The target was the host attachment protein from Parvibaculum, or possibly one domain of it.

Target sequence: MKENGDEMAPKKIWILVANGHSGKTYESAKRNEGLREALPYELHMPNPPSGKKGNDDRPGRVHESADVSRHAMEPHSDPEKLAKESFARHVATLLGEEAQKGKFDELVVVASPEFLGDLRDELHGEIRKKIVGEVDKDLTHMKPKELRERVSAELDLLL

Starting minibinder sequence: MSEEEIRELAEELRRILKKAFESRGEKVEVDVKIVELKNVSKEELNEMVKRAYKEYKPDVIYVVPDPEDDEVYLILLFKKEIGGESQ

A model of the two together, with the target as the first chain:
């Protein structure tokens, strides 16, 4: 009957664990066997170094509030925010490619609160239909066994 | 993972990054650099990733461990605007 890699296997669930600087994917194909790595790599997008101010580097002049020049700046041009949005777009595109290849049936998204918002803005179409749960926590340092237990409990899913 | 498999992965990741930005109308080129790290502990890996970022300033680093022999490949991707927004 079933002619894919794992005959009679239950749905293949991928779990993305990310924050605005890193991401890793895990797979849960069969209950009680734990999580294994899904993609053979981690993604890293370290924060840009202190060059956040572009070219105009003014040493020792860090100021605040009362300065008139503050009203000339656009908050939307924040390099760190743009970088995190770009990272979310990259991650979402990557997951979309893997979903089209049939690598998973369902997706759980575990991400820091702000990055989860960025991911939701980028996850569209077919991949959005595969999302079965979201956890708005940064669990990127959690080991797979603990991760499985935490996510299963938070989402009431059998991982 | 063989060197050939790493190159194929890098090329696929290059295409994906390019696609992610071109879907928003940006014209970009993506360059790739592959760095092989040997006998690196997990603590050292974090430092090596930071060092690679500072030295090469990539837009994304993929960390690809080789489970068989404690080697790690870093795939560095560099996005460059072609058309520029200054038009």
């Amino acid at each position: 009957m079933k002619e894919n890699g794992d005959e009679m296997a239950p749905k293949k669930i991928w779990i993305l664990v990310a924050n605005g600087h890193s991401g890793k994917t895990y797979e849960s194909a069969k209950r009680n066997e734990g999580l294994r790595e899904a993609l053979p790599y981690e993604l890293h997008m370290p924060n840009p170094p202190s060059g956040k101010k572009g070219n105009d580097d003014r040493p020792g002049r860090v100021h605040e509030s009362a300065d008139v020049s503050r009203h000339a700046m656009e908050p939307h041009s924040d390099p760190e925010k743009l970088a995190k949005e770009s990272f979310a777009r990259h991650v979402a595109t990557l997951l979309g490619e893997e979903a089209q290849k049939g690598k998973f049936d369902e997706l759980v998204v575990v991400a820091s609160p702000e990055f989860l918002g960025d991911l939701r803005d980028e996850l569209h179409g077919e991949i959005r239909k595969k999302i079965v749960g979201e956890v708005d926590k940064d669990l990127t340092h959690m080991k797979p066994k603990e991760l499985r237990e935490r996510v299963s409990a938070e989402l009431d899913l059998l991982l | 993972m063989s060197e050939e498999e790493i190159r194929e992965l890098a090329e696929e990741l290059r295409r994906i990054l390019k696609k992610a930005f071109e879907s928003r109308g940006e014209k970009v080129e993506v360059d790739v650099k592959i760095v092989e790290l040997k006998n690196v502990s997990k603590e050292e890996l974090n430092e090596m990733v930071k060092r690679a970022y500072k030295e090469y300033k990539p837009d994304v680093i993929y960390v690809v461990p080789d489970p068989e022999d404690d080697e790690v490949y870093l795939i560095l991707l560099f996005k460059k605007e072609i058309g520029g927004e200054s038009q």

All structures here were computed, and every statement about binding rests on a prediction for the modelled interface, not on a measurement.

The first round made the replacements A20→W/V49→M in the binder, and predicted affinity decreased sharply. A20, in the first helix, had rested against target R89 and T93. The tryptophan kept T93 but lost R89, and binder R15 gave up its salt bridge to target E97. In the second helix, M49 packed against target H44, which valine had only grazed. A bulky indole crowding the target's helix was a plausible cause, though this round alone could not separate the two replacements.

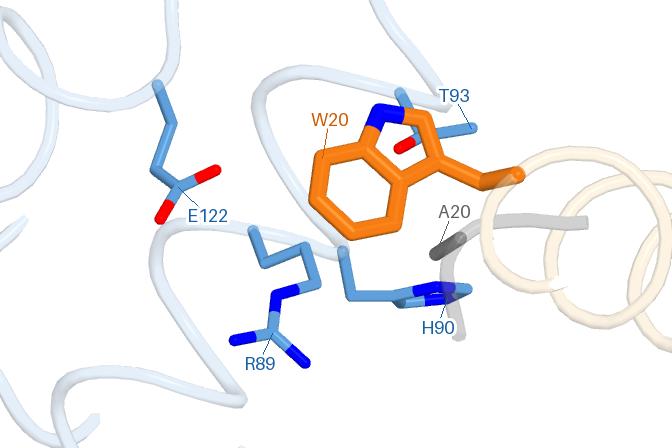
A20→W beside target R89, H90, T93 and E122, with the old side chain in gray, the new one in orange and the target's residues in blue. These views use one predicted model apiece and draw its polar contacts as dashes; a bond that most other predictions lack is treated as absent in the text.

V49→M, made alone on the starting design, was predicted to improve binding. The longer, flexible methionine again reached H44 on the target's strand, probably covering a ring surface that valine was too short to use. This also pointed to tryptophan as the source of the earlier loss. The M49 design became the running best.

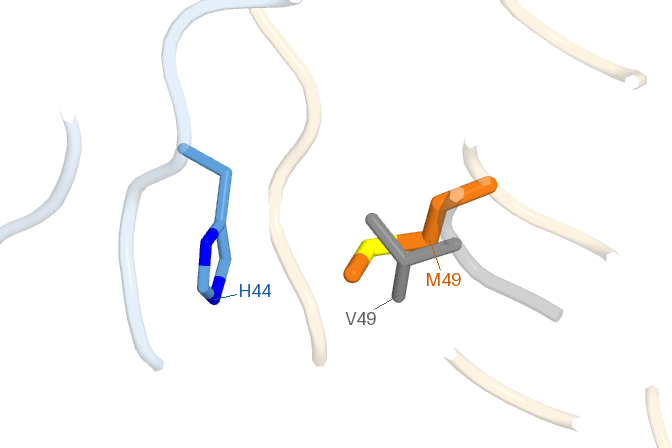
V49→M beside target H44.

With I16→L, the binder was predicted to bind more weakly than the running best. I16, in the first helix, had lain against T93, L94 and E97 of the target's helix, whereas leucine touched only E97. The two side chains are equal in size and similarly hydrophobic, so the difference probably lay in shape, with the branch near isoleucine's backbone fitting this patch more closely. Isoleucine stayed.

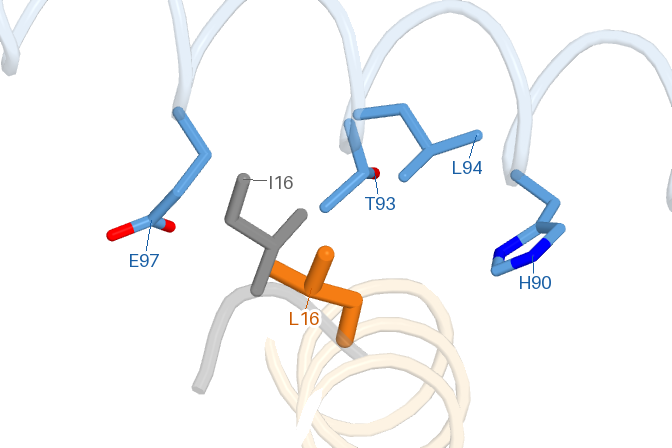
I16→L with target H90, T93, L94 and E97.

The pair L9→P/Y62→H was predicted to impair binding severely. Binder L9 had packed against target Y41 from the first helix. Binder Y62, on the second strand, had contacted target Y41, L43 and H90 and formed a hydrogen bond to H90. The variant could not be placed reliably on the target, so its contacts were unknown. Proline tends to disrupt a helix and histidine is more polar than tyrosine, but neither could be blamed individually, and both were dropped.

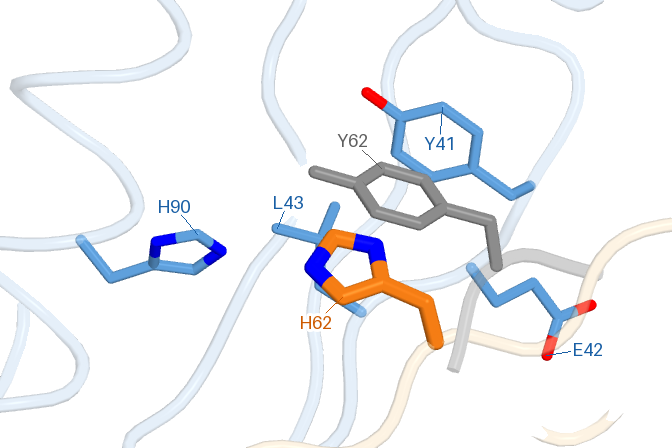
Y62→H with target Y41, E42, L43 and H90.

Next came L9→Y/A20→L, for which predicted affinity fell far below that of the running best. Both replacements enlarged side chains on the binder's first helix, one facing target Y41 and the other R89 and T93. Again no dependable arrangement of the complex emerged. Crowding at position 20 would agree with the tryptophan result, although tyrosine at position 9 might have contributed as well. Neither was kept.

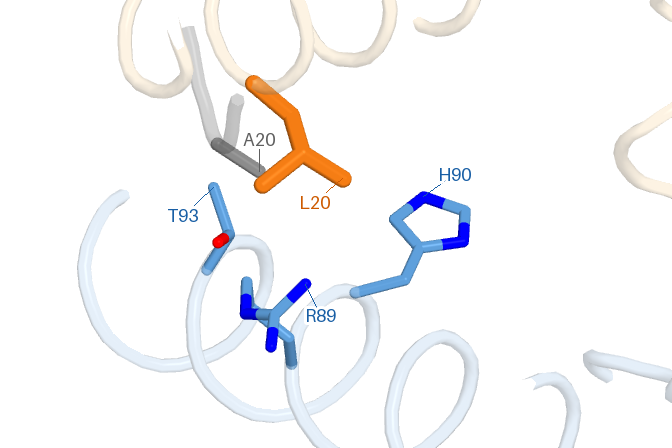
A20→L with target R89, H90 and T93.

M49→I left predicted affinity essentially unchanged. Isoleucine made no persistent contact with the target, so the methionine's packing on H44 was lost. However, binder Y53, in the same helix, now packed on H44 and formed hydrogen bonds to the backbone of target H44 and M45. It left target N47 and P48, while binder I61 lost contact with target P46. The rearranged tyrosine may have compensated for the missing methionine. The running best retained M49.

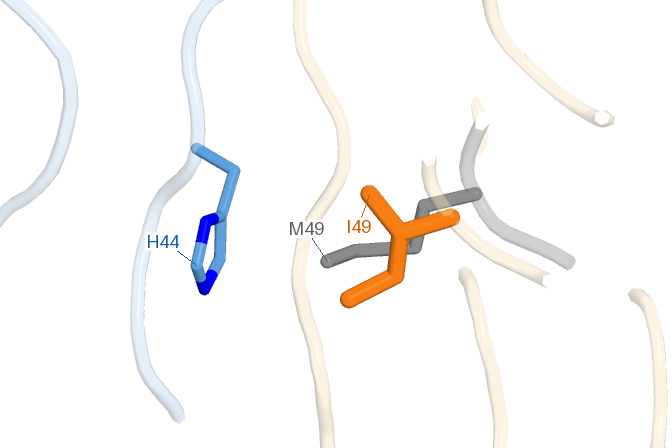
M49→I beside target H44.

For Y53→D, the prediction was of little difference in binding. The tyrosine, in the binder's second helix, had lain along the target loop at P46, N47 and P48. Aspartate still touched P46 and formed a hydrogen bond to the backbone of N47, and binder V60 gained contact with target H90. A large aromatic ring therefore seemed dispensable here, perhaps because a polar contact could substitute for some of its packing. The replacement was not adopted.

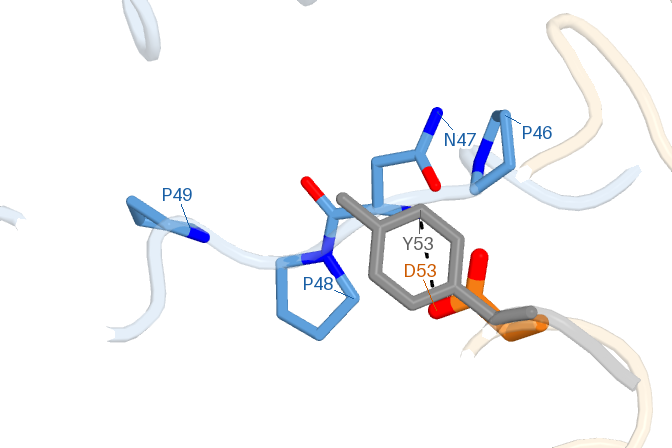
Y53→D along target P46, N47, P48 and P49.

The replacement M1→R had no appreciable effect on predicted affinity. The methionine at the binder's amino terminus had packed against target P40, while arginine found no lasting partner. Chain ends are often mobile, and this contact probably contributed little. M1 remained in place.

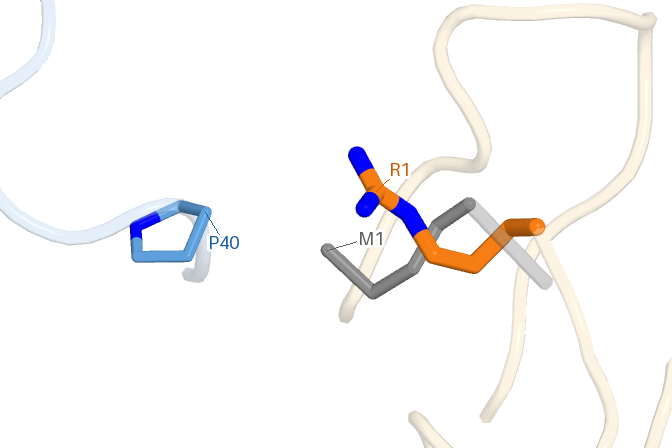
M1→R near target P40.

After A20→H, the binder was predicted to bind much more weakly. Histidine formed a hydrogen bond to target S86 and packed against R89 and H90, but lost alanine's contact with T93. Across the interface, binder Y53 also came away from target N47 and P48. As with tryptophan, the ring was probably too large for the space between the helices and shifted the binder at a cost that the new hydrogen bond could not repay. The running best kept alanine.

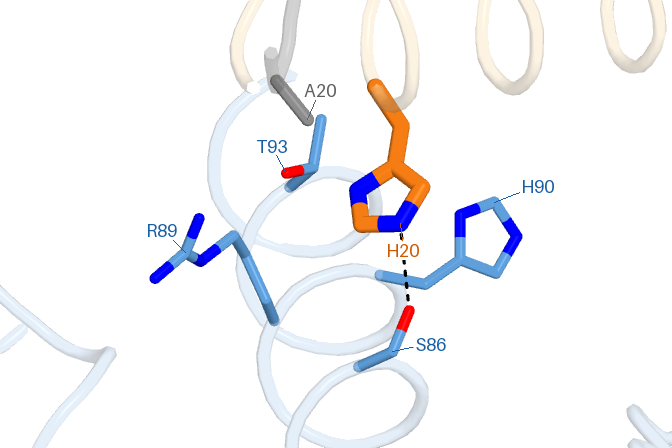
A20→H with target S86, R89, H90 and T93.

Y62→A increased predicted affinity. On the binder's second strand, alanine preserved the contact with target Y41 but gave up tyrosine's packing on L43 and H90 and its hydrogen bond to H90. Nearby, binder V60 came to pack on H90, while binder Y53 lost target P48. These contacts did not readily explain the gain, though removing the ring may have let the strand settle more comfortably against the target. The design carrying M49 and A62 became the running best.

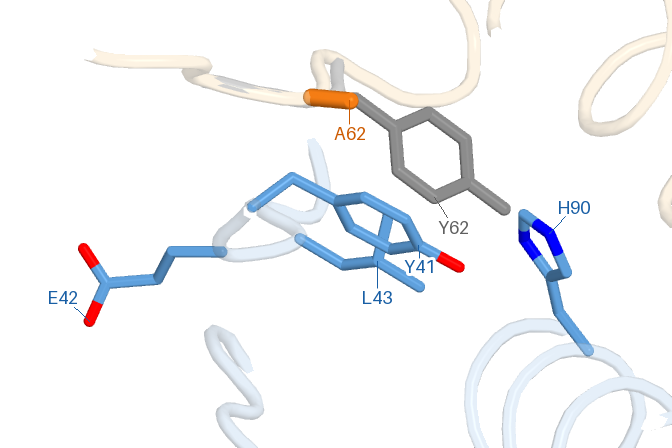
Y62→A with target Y41, E42, L43 and H90.

A large decrease in predicted affinity followed I16→Y. The tyrosine still packed against target L94 and E97 and reached out to form hydrogen bonds with E98 and K101, but it no longer touched T93. Leucine had lost T93 too, which suggested that a close fit at this point of the target's helix mattered more than hydrogen bonds to exposed charged groups, where water competes well. I16 was retained.

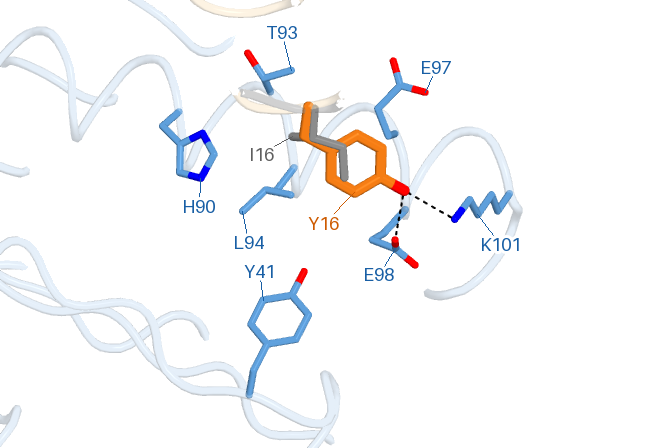
I16→Y with target Y41, H90, T93, L94, E97, E98 and K101.

The combination A20→K/P58→E was predicted to impair binding greatly. Binder A20 had sat against the target's helix, and P58, in the loop before the binder's second strand, had only brushed target P46. No trustworthy model of the bound variant was obtained. Lysine would bring both bulk and positive charge close to target R89, while losing proline could loosen the loop. Their separate effects were unresolved, and both were discarded.

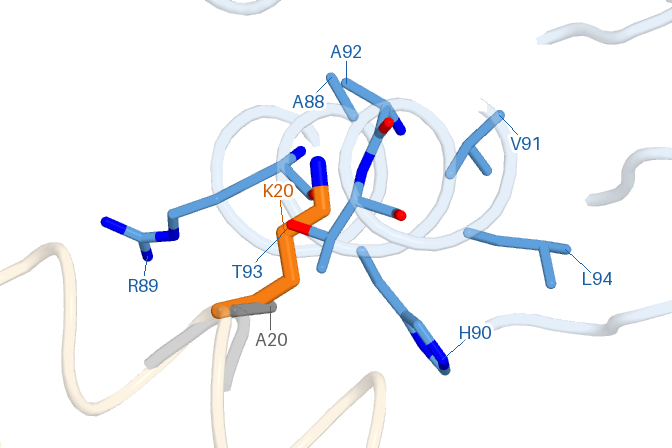
A20→K, with the variant laid onto the earlier design's pose, among target A88, R89, H90, V91, A92, T93 and L94.

With V63→N, predicted binding stayed about level with the running best. This residue on the binder's second strand kept its backbone hydrogen bond to the backbone of target E42, and its side chain exchanged packing on target H44 for a hydrogen bond to it. Histidine can serve as either a nonpolar surface or a polar partner, and the strand pairing does not directly involve the side chain, which may explain the tolerance. Valine stayed.

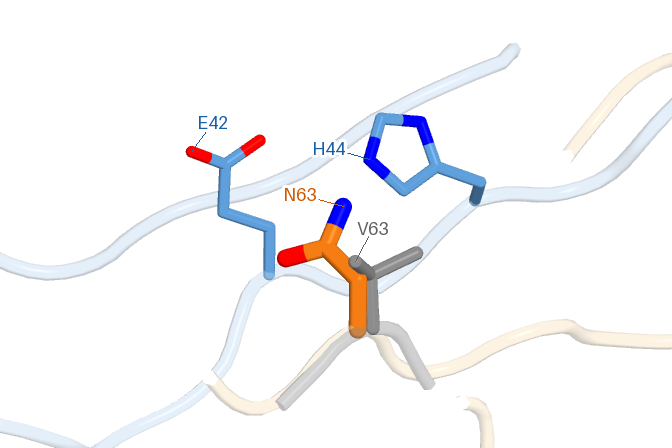
V63→N beside target E42 and H44.

P58→K, on its own, lowered predicted affinity steeply. The binder's proline had made only marginal contact with target P46, yet without it the complex could not be modelled with confidence. Lost contact was thus an unlikely explanation. Proline restricts the backbone and may have held the loop so that the following strand could pair with the target, a role that would also fit the earlier variant containing E58. P58 was kept.

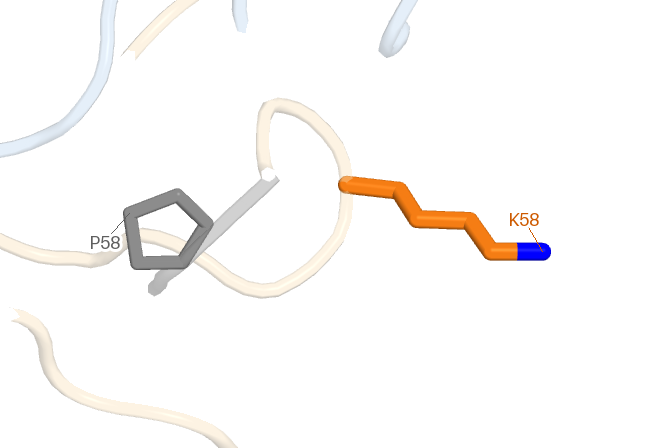
P58→K, with the variant laid onto the earlier design's pose and no target residue close enough to be drawn.

The binder replacements A20→S/K42→E were predicted to improve binding. Where alanine had touched target R89 and T93, serine packed against H90 and T93 and formed a hydrogen bond to H90. Its hydroxyl added a polar group with little extra bulk, consistent with a tight space that had disfavored larger residues. Binder position 42, in the second helix, had no sustained target contact as either lysine or glutamate. Serine offered the more visible explanation, but it was never tested alone, and an indirect effect of the charge reversal remained possible. Both were carried forward.

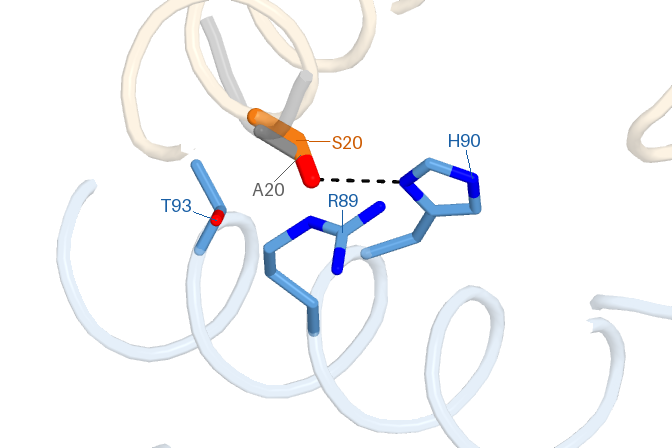
A20→S with target R89, H90 and T93.

The best design overall thus carried A20→S/K42→E/V49→M/Y62→A. Its interface was modelled with confidence, and it was predicted to bind much more tightly than the starting design.

Final sequence: MSEEEIRELAEELRRILKKSFESRGEKVEVDVKIVELKNVSEEELNEMMKRAYKEYKPDVIAVVPDPEDDEVYLILLFKKEIGGESQ

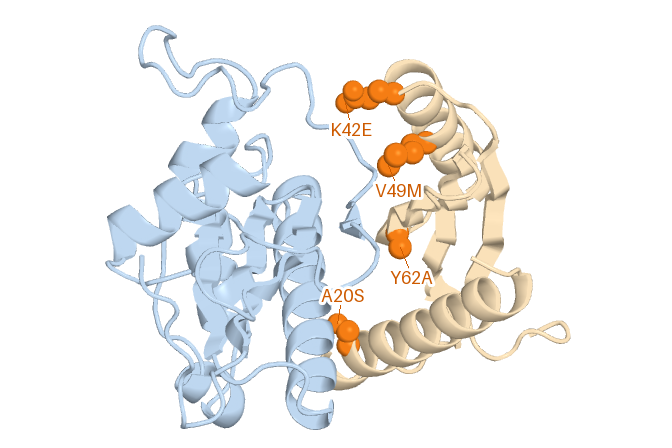
The whole final complex, with the target in pale blue, the binder in pale orange and the side chains that differ from the start as orange spheres.

For this target, the predictions favored a binder that engaged a helix and a strand together. Against the target's helix, they favored isoleucine at binder position 16, fitted to T93, L94 and E97, and a small residue at 20, with serine able to form a hydrogen bond to H90. Around these, binder L17 and F21 packed on target H90, L9 and L13 covered target Y41, and E12 and K19 formed salt bridges with target K101 and E97, respectively, though none of these binder residues was varied alone. Along the target's strand, binder I61 and V63 paired through their backbones with H44 and E42. There the predictions preferred alanine to tyrosine at 62, methionine to valine at 49, with isoleucine about as good, and proline in the loop at 58. Binder positions 1, 53 and 63 tolerated the polar replacements tried. The changes to avoid, by these predictions, were bulk at 20, leucine or tyrosine at 16, and loss of P58, and a new hydrogen bond did not make up for a side chain that appeared to fit poorly.